# Redesigning a minibinder against the DNA translocase FtsK

The starting design is a 93-residue minibinder that rests its first two helices against the DNA translocase FtsK from Aeromonadaceae.

Target sequence: MFNALGGEEACDGRSVSKSLPETKRQGEEDALYQPAVEFVTESGRASVSAIQRHFRIGYNRAAWLTEAMESGGVISKPDSQGLRKVIAKGAA

Starting design: PSAAELQARLDALVEELYDRAEKAGVVPTLERIFFHVHKAFRRASRRGDLEGLQMLVDFARRLLGSPMTEEELERLHREFARAYRRHVRAVAQ

Folding the sequences together gives this model.
């Protein structure tokens, strides 16, 4: 499934309602988005696993928070080991 | 069990594993292992490989039943990686 995987029903009747690039938007609208930005910025740890553990959330929710932060320029794309860097923010 | 159920089982095991790893001081080791495990889980899920998903959940359960030391976690991960690679090659044929 393309954008609506992740253990929730993506209205996969798909015949209804407005759909969109859901994982990015869901992550940006998630109540944990801003706390996640703070966490990665303060800890320097930007992995999906770190988010998952810190907030005690499932993998899919942590993944879409991570994707939203990547799209927002907060963290980099992952390297071959899954390491991401915290980009640019802050007190430059 | 469905892929969604297996994901929920993996999430529960991962939470418990990290609680123990934090107390034992081996969180970075577990993070490296689970980077690969979650990637494998996503790939197996996309191809409908329920046996592969079950293997990944069983690996997490086995880690939970094992000593929380870097050496044991790495040993179990190497053992699992060999078995999982054989499985993936068999499914790809």
């Amino acid at each position: 499934m393309f954008n609506a995987l992740g253990g929730e029903e993506a209205c996969d009747g798909r015949s209804v309602s407005k759909s969109l690039p859901e994982t990015k938007r869901q992550g940006e609208e998630d109540a944990l988005y801003q706390p996640a930005v703070e966490f990665v910025t303060e800890s320097g740890r930007a992995s999906v696993s770190a988010i998952q553990r810190h907030f005690r959330i499932g993998y899919n929710r942590a993944a879409w928070l991570t994707e939203a932060m990547e799209s927002g320029g907060v963290i980099s794309k992952p390297d071959s080991q899954g390491l991401r860097k915290v980009i640019a923010k802050g007190a430059a | 069990p469905s892929a969604a159920e297996l994901q929920a089982r993996l999430d529960a095991l991962v939470e418990e594993l990290y609680d123990r790893a934090e107390k034992a001081g081996v969180v970075p080791t577990l993070e490296r292992i689970f980077f690969h495990v979650h990637k494998a889980f996503r790939r197996a899920s996309r191809r409908g490989d329920l046996e592969g998903l079950q293997m990944l959940v069983d690996f997490a359960r086995r880690l939970l039943g094992s000593p929380m030391t870097e050496e044991e976690l790495e040993r179990l991960h190497r053992e699992f990686a060999r078995a999982y690679r054989r499985h993936v090659r068999a499914v790809a044929q």

On binder helix 1, Asp11 lies against target Gly58 and hydrogen-bonds to the backbone of target Tyr59, Glu15 forms a salt bridge with target Arg56, and Tyr18 leans on target Arg53. On helix 2, Phe35 covers the target's loop residues Gln81 and Gly82, while His38 meets target Tyr59. All structures and binding effects described here come from computed models, not measurements.

Each design edits the best one so far, called the template. Edited positions always belong to the binder.

## 1. Tyr18→Glu/Val27→Tyr/Glu31→Gln

This design is predicted to bind far more weakly than the start, which remains the template. Beforehand, Tyr18 rests on target Arg53, while Val27 and Glu31 on helix 2 only graze the target. The edited binder has no reliable placement, so contacts cannot identify the harmful edit.

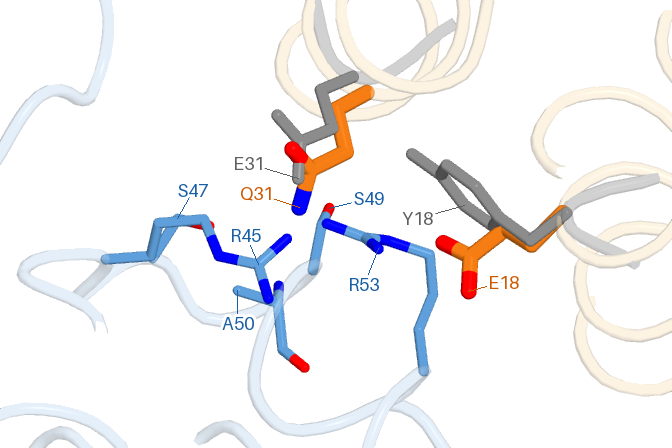
Glu31→Gln and Tyr18→Glu are overlaid on the earlier pose, with old side chains gray, new ones orange, and target Arg45, Ser47, Ser49, Ala50 and Arg53 blue. The close-ups each come from a single predicted structure, whose polar contacts are dashed; a bond that most other predictions lack is treated as absent in the text.

## 2. Glu15→Phe

Glu15→Phe is predicted to improve binding and enters the template. The salt bridge to target Arg56 gives way to packing against target Gln52, Arg56 and Ile57, and the binder shifts. Arginine and glutamine have nonpolar stems, and covering these may be worth more than an exposed charge pair.

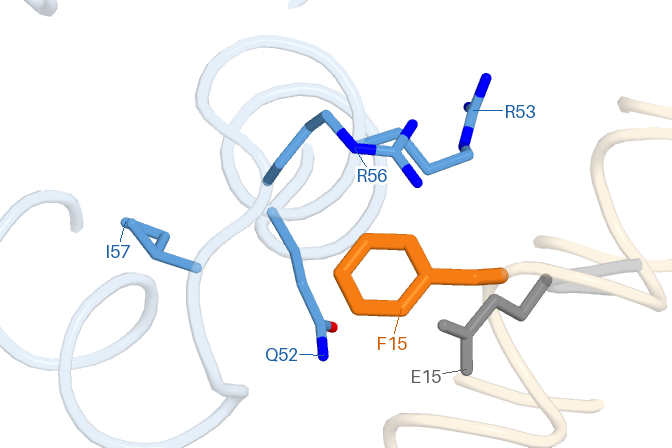
Glu15→Phe is shown with target Gln52, Arg53, Arg56 and Ile57.

## 3. Tyr18→Phe/His38→Asn

Together these edits give a better predicted binder, and both are kept. Phe18 still lies against target Ser49 and Arg53, Asn38 still meets target Tyr59, and binder Phe35 now reaches target Pro78. Removing the hydroxyl at position 18 may make the ring easier to bury, although this design isolates neither edit.

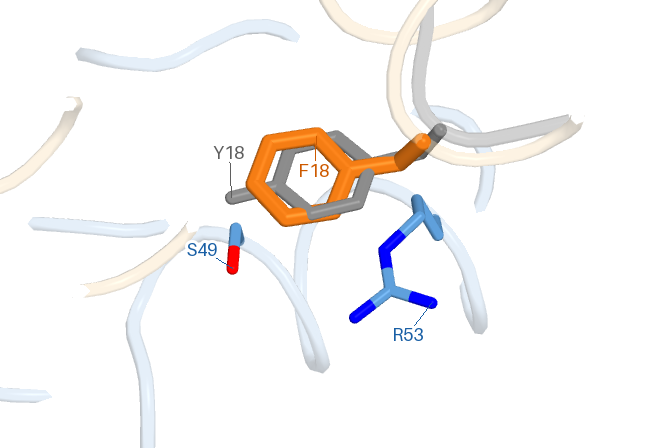
Tyr18→Phe appears beside target Ser49 and Arg53.

## 4. Val14→Gln/Phe15→Asn

A much weaker binder is expected from this pair, and the template stands. Val14 only brushes target Gln52, whereas Phe15 covers target Gln52, Arg53 and Arg56. With both helix 1 positions polar, no dependable pose emerges. Losing the ring is a plausible cause, but Gln14 may contribute.

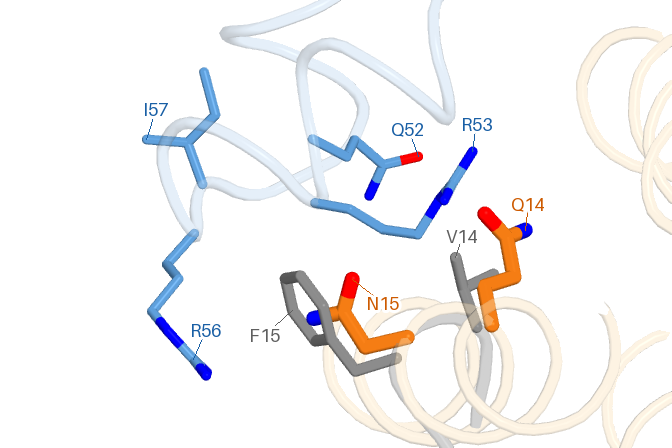
Phe15→Asn and Val14→Gln are overlaid on the earlier pose near target Gln52, Arg53, Arg56 and Ile57.

## 5. Phe18→Tyr/Arg32→Gly

These edits are predicted to impair binding and are dropped. Tyr18 keeps the ring's contacts with target Ser49 and Arg53, but Gly32 gives up the arginine's contact with target Gln81 and may loosen helix 2. Binder Phe15 also loses target Arg53. New contacts, from binder Glu31 to target Arg45 and binder Arg42 to target Tyr59, apparently do not compensate.

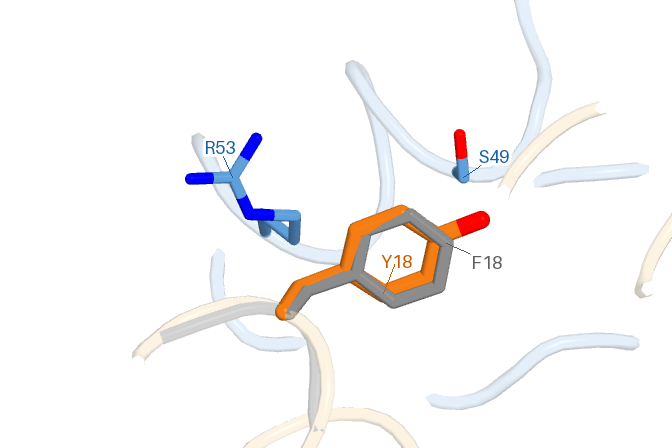
Phe18→Tyr is shown with target Ser49 and Arg53, the old binder overlaid on the new pose.

## 6. Gln7→Arg/Ala24→Ser

This design is predicted to bind more tightly and becomes the template. On helix 1, Arg7 rests on target Tyr59 as glutamine does, and position 24 has no lasting target contact either way. Arginine's positive charge can interact favorably with an aromatic ring, but the unchanged contacts leave the gain unexplained.

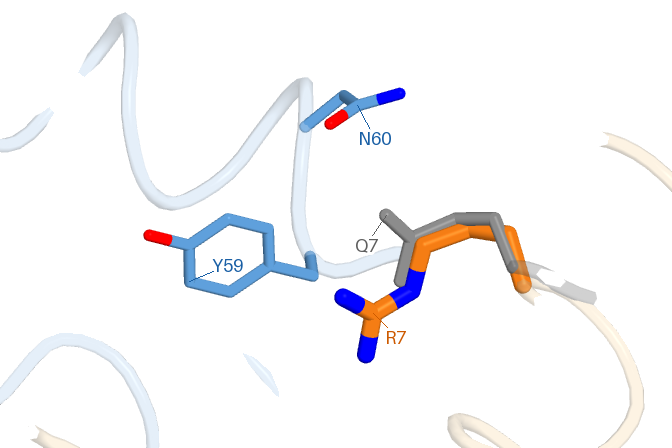
Gln7→Arg appears with target Tyr59 and Asn60.

## 7. Phe35→Leu

Phe35→Leu alone is predicted to impair binding severely, so phenylalanine stays. Its ring spans target Pro78, Gln81 and Gly82, whereas leucine touches target Leu83 instead. Binder Phe15 and Phe18 lose some packing, and binder Glu31 trades its hydrogen bond to target Ser47 for salt bridges with target Arg45 and Arg53. A flat ring probably fits this proline- and glycine-containing loop better than a branched chain.

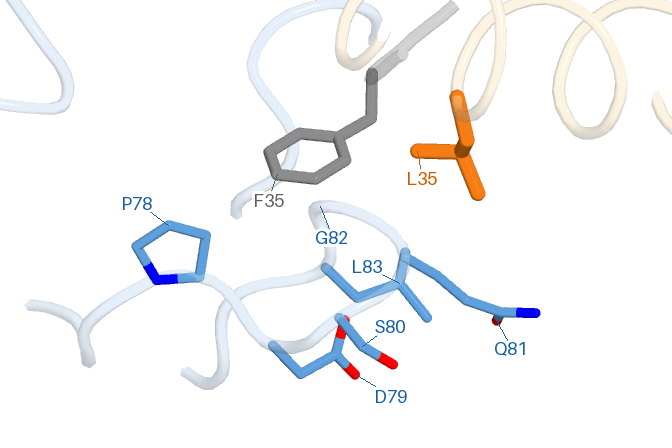
Phe35→Leu is shown against target Pro78 through Leu83.

## 8. Asp11→Tyr/Glu31→Asp

The result is a far poorer predicted binder, and neither edit is retained. In the template, Asp11 sits against target Gly58 and hydrogen-bonds to target Gln52 and the Tyr59 backbone, while Glu31 hydrogen-bonds to target Ser47. The variant cannot be placed with confidence. Tyrosine may be too bulky, aspartate too short, or both.

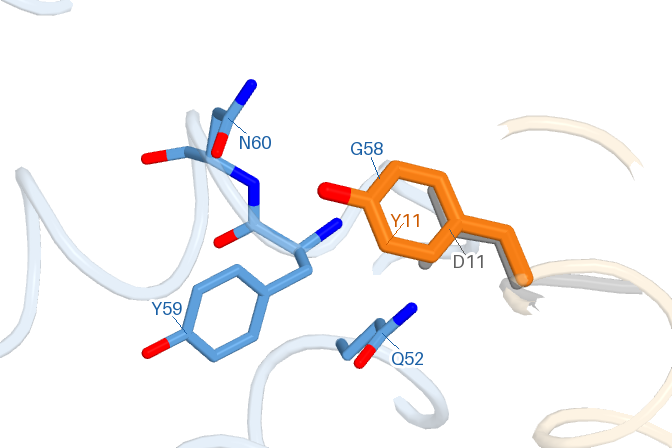
Asp11→Tyr is overlaid on the earlier pose beside target Gln52, Gly58, Tyr59 and Asn60.

## 9. Asp11→Gln/Phe15→Asn

This combination is expected to bind much more weakly and is discarded. It removes both the carboxylate that meets the target's Tyr59 backbone and the ring that covers target Gln52, Arg53 and Arg56. No convincing complex results, and either loss could be responsible.

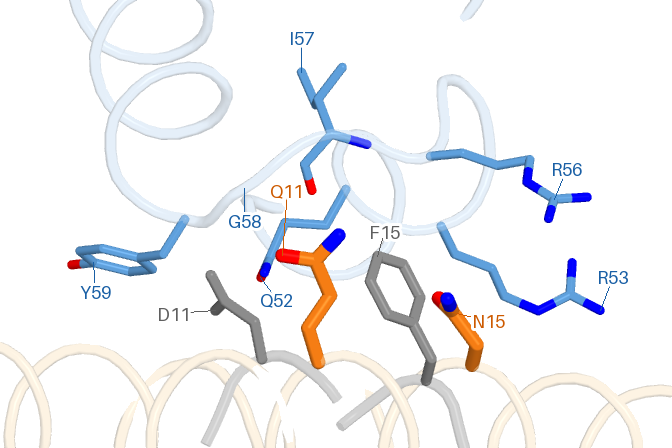
Asp11→Gln and Phe15→Asn appear with target Gln52, Arg53, Arg56, Gly58 and Tyr59.

## 10. Phe15→Gln/Phe35→Tyr

Weaker binding is predicted for this pair, leaving the template unchanged. Tyr35 preserves the contacts with target Pro78, Gln81 and Gly82, and binder Glu31 gains a salt bridge to target Arg45. Gln15, however, replaces broad packing with a hydrogen bond to the backbone of target Gln52, making it the likelier source of the loss.

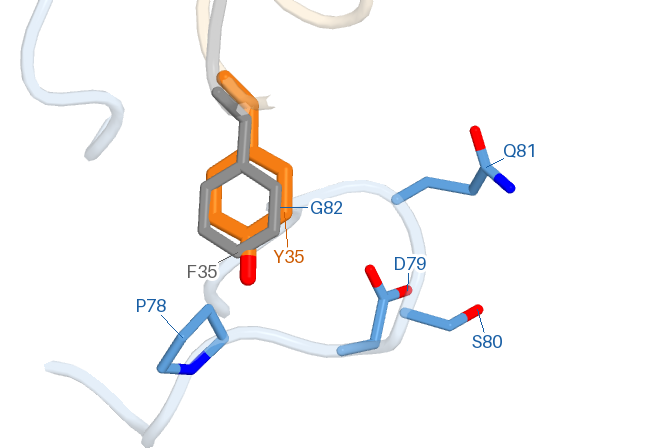
Phe35→Tyr is shown against target Pro78 through Gly82.

## 11. Phe15→Met/Asn38→Gln

Predicted binding is about the same with these edits, and the template is retained. Met15 covers target Gln52, Arg53 and Arg56 like phenylalanine, and Gln38 maintains contact with target Tyr59. Position 15 may therefore need nonpolar reach more than aromaticity.

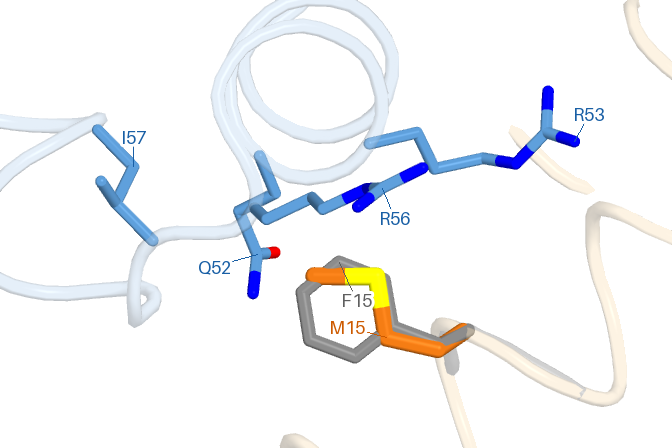
Phe15→Met appears with target Gln52, Arg53, Arg56 and Ile57, the old binder overlaid on the new pose.

## 12. Phe18→Tyr

On its own, Phe18→Tyr gives a poorer predicted binder and is not adopted. Either ring contacts target Ser49 and Arg53, and binder Glu31 even gains a hydrogen bond to target Ser49. The contacts do not explain the loss, though partly burying the hydroxyl could carry a cost.

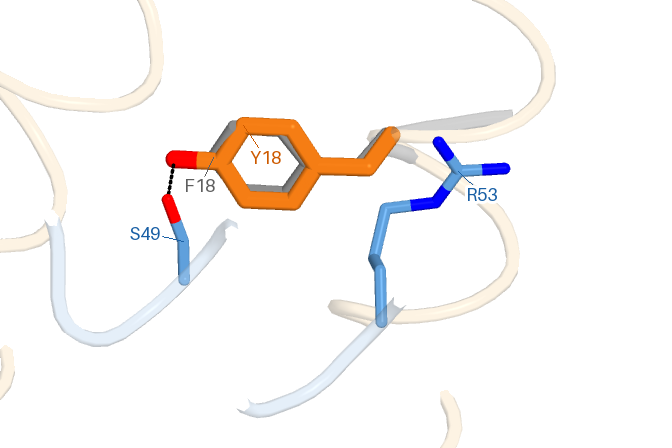
Phe18→Tyr is drawn beside target Ser49 and Arg53, the old binder overlaid on the new pose.

## 13. Val14→Phe/Asn38→Gln/Ser45→Ala

This design is expected to be a stronger binder, and all three edits carry forward. Gln38 stays on target Tyr59, while neither Phe14 nor Ala45 touches the target consistently. The binder shifts, bringing its Phe34 onto target Ser49 and Tyr59. Binder Glu31 gains a hydrogen bond to target Ser49 but loses packing against target Ser47, and binder Asp11 releases target Gln52. Glutamine and alanine favor helices and may steady helix 2, but no single edit can be credited.

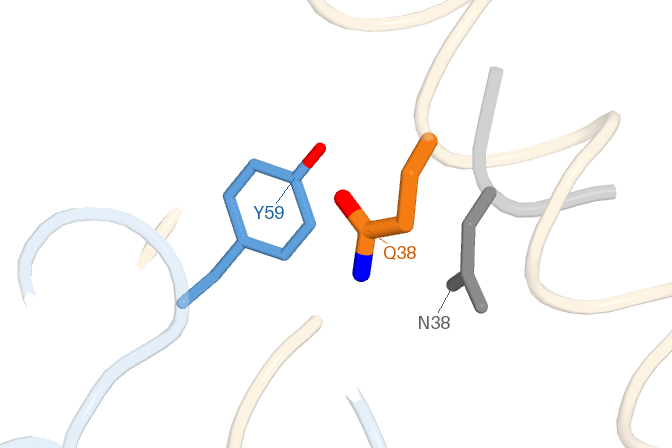
Asn38→Gln is shown with target Tyr59.

## 14. Arg7→Ile

Arg7→Ile is predicted to weaken binding greatly and is rejected. Arginine lies against target Tyr59, whereas the isoleucine variant finds no trustworthy pose. A short, branched, uncharged side chain presumably cannot engage that ring in the same way.

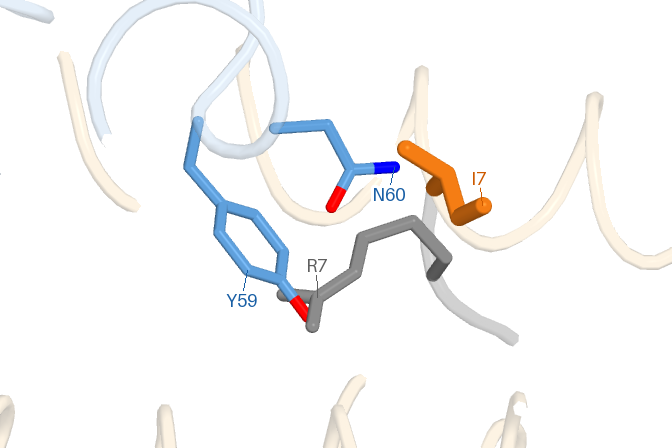
Arg7→Ile appears beside target Tyr59 and Asn60.

## 15. Gln38→His

Restoring histidine yields a much poorer predicted binder, so glutamine remains. His38 keeps contact with target Tyr59 and adds a hydrogen bond to target Gln52, but the binder moves. Its Phe14 settles onto target Ser49, Gln52 and Arg53, while its Phe15, Phe18 and Glu31 lose target Arg53, Ser49 and Ser47, respectively. The new contacts seem to displace more valuable ones.

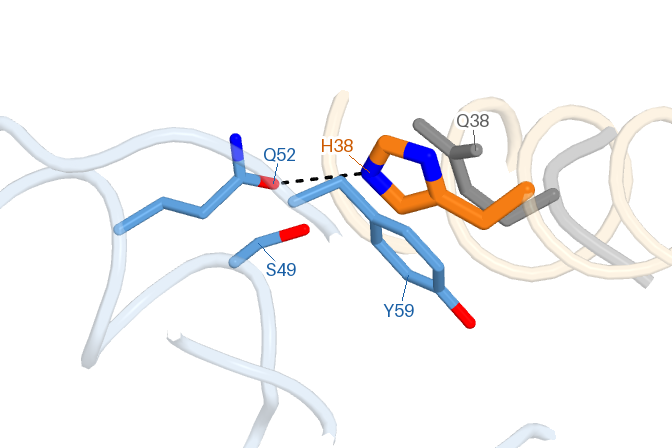
Gln38→His is shown with target Ser49, Gln52 and Tyr59.

## 16. Arg7→Glu/Phe15→Leu/His36→Trp

These edits are predicted to impair binding sharply, and none is kept. In a shifted pose, Glu7 hydrogen-bonds to target Asn60 instead of resting on target Tyr59, and Leu15 retains only target Arg56. On helix 2, Trp36 loses histidine's faint contact with target Ser80 and Gln81. Reduced packing along helix 1 is a likely cause, though the edits cannot be separated.

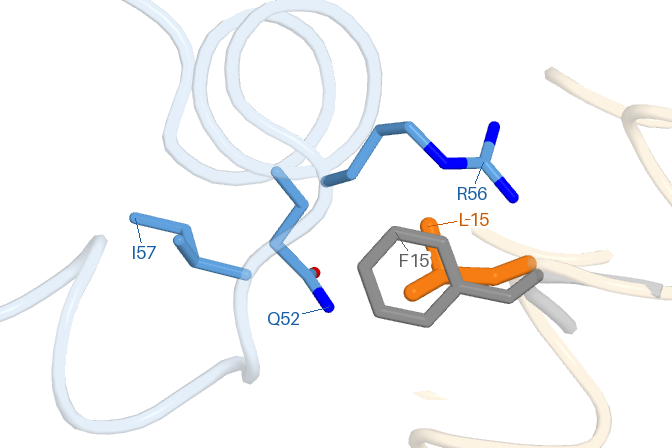
Phe15→Leu appears with target Gln52, Arg56 and Ile57, the old binder overlaid on the new pose.

## What the target wants from a binder

Design 13 is the best overall and is predicted to bind far more tightly than the start, with a confidently modelled interface. It carries Gln7→Arg/Val14→Phe/Glu15→Phe/Tyr18→Phe/Ala24→Ser/His38→Gln/Ser45→Ala.

Final design: PSAAELRARLDALFFELFDRAEKSGVVPTLERIFFHVQKAFRRAARRGDLEGLQMLVDFARRLLGSPMTEEELERLHREFARAYRRHVRAVAQ

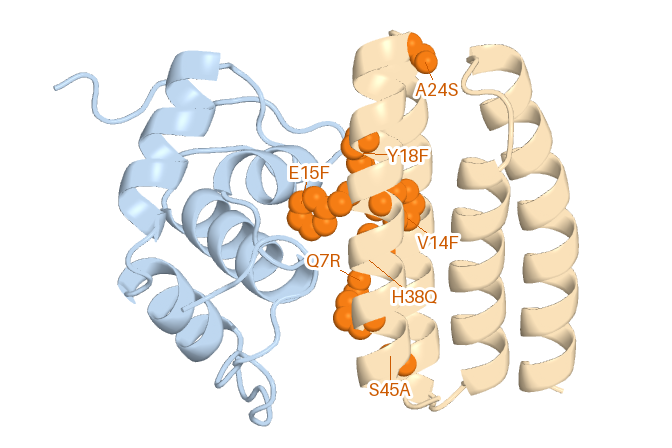
The final complex shows the target in pale blue and the binder in pale orange, with side chains that differ from the start as orange spheres.

The predictions favor nonpolar cover over target Ser49, Gln52, Arg53 and Arg56, supplied by phenylalanine at binder positions 15 and 18, with methionine a possible alternative at 15. They also favor an aromatic ring at 35 against the target's Pro78–Gly82 loop, supported by binder Arg32. Binder Arg7, Phe34, Gln38 and Arg42 surround target Tyr59, and binder Asp11 hydrogen-bonds to its backbone. Binder Glu31 hydrogen-bonds to target Ser47 and Ser49, and binder Glu22 pairs with target Arg53, although none of these acidic residues is tested alone.

Single edits argue against isoleucine at 7, tyrosine at 18, leucine at 35 and histidine at 38. Polar residues at 15 are also disfavored, and combined edits caution against replacing Asp11 or Glu31. On this surface, an added hydrogen bond or salt bridge is seldom predicted to repay lost packing.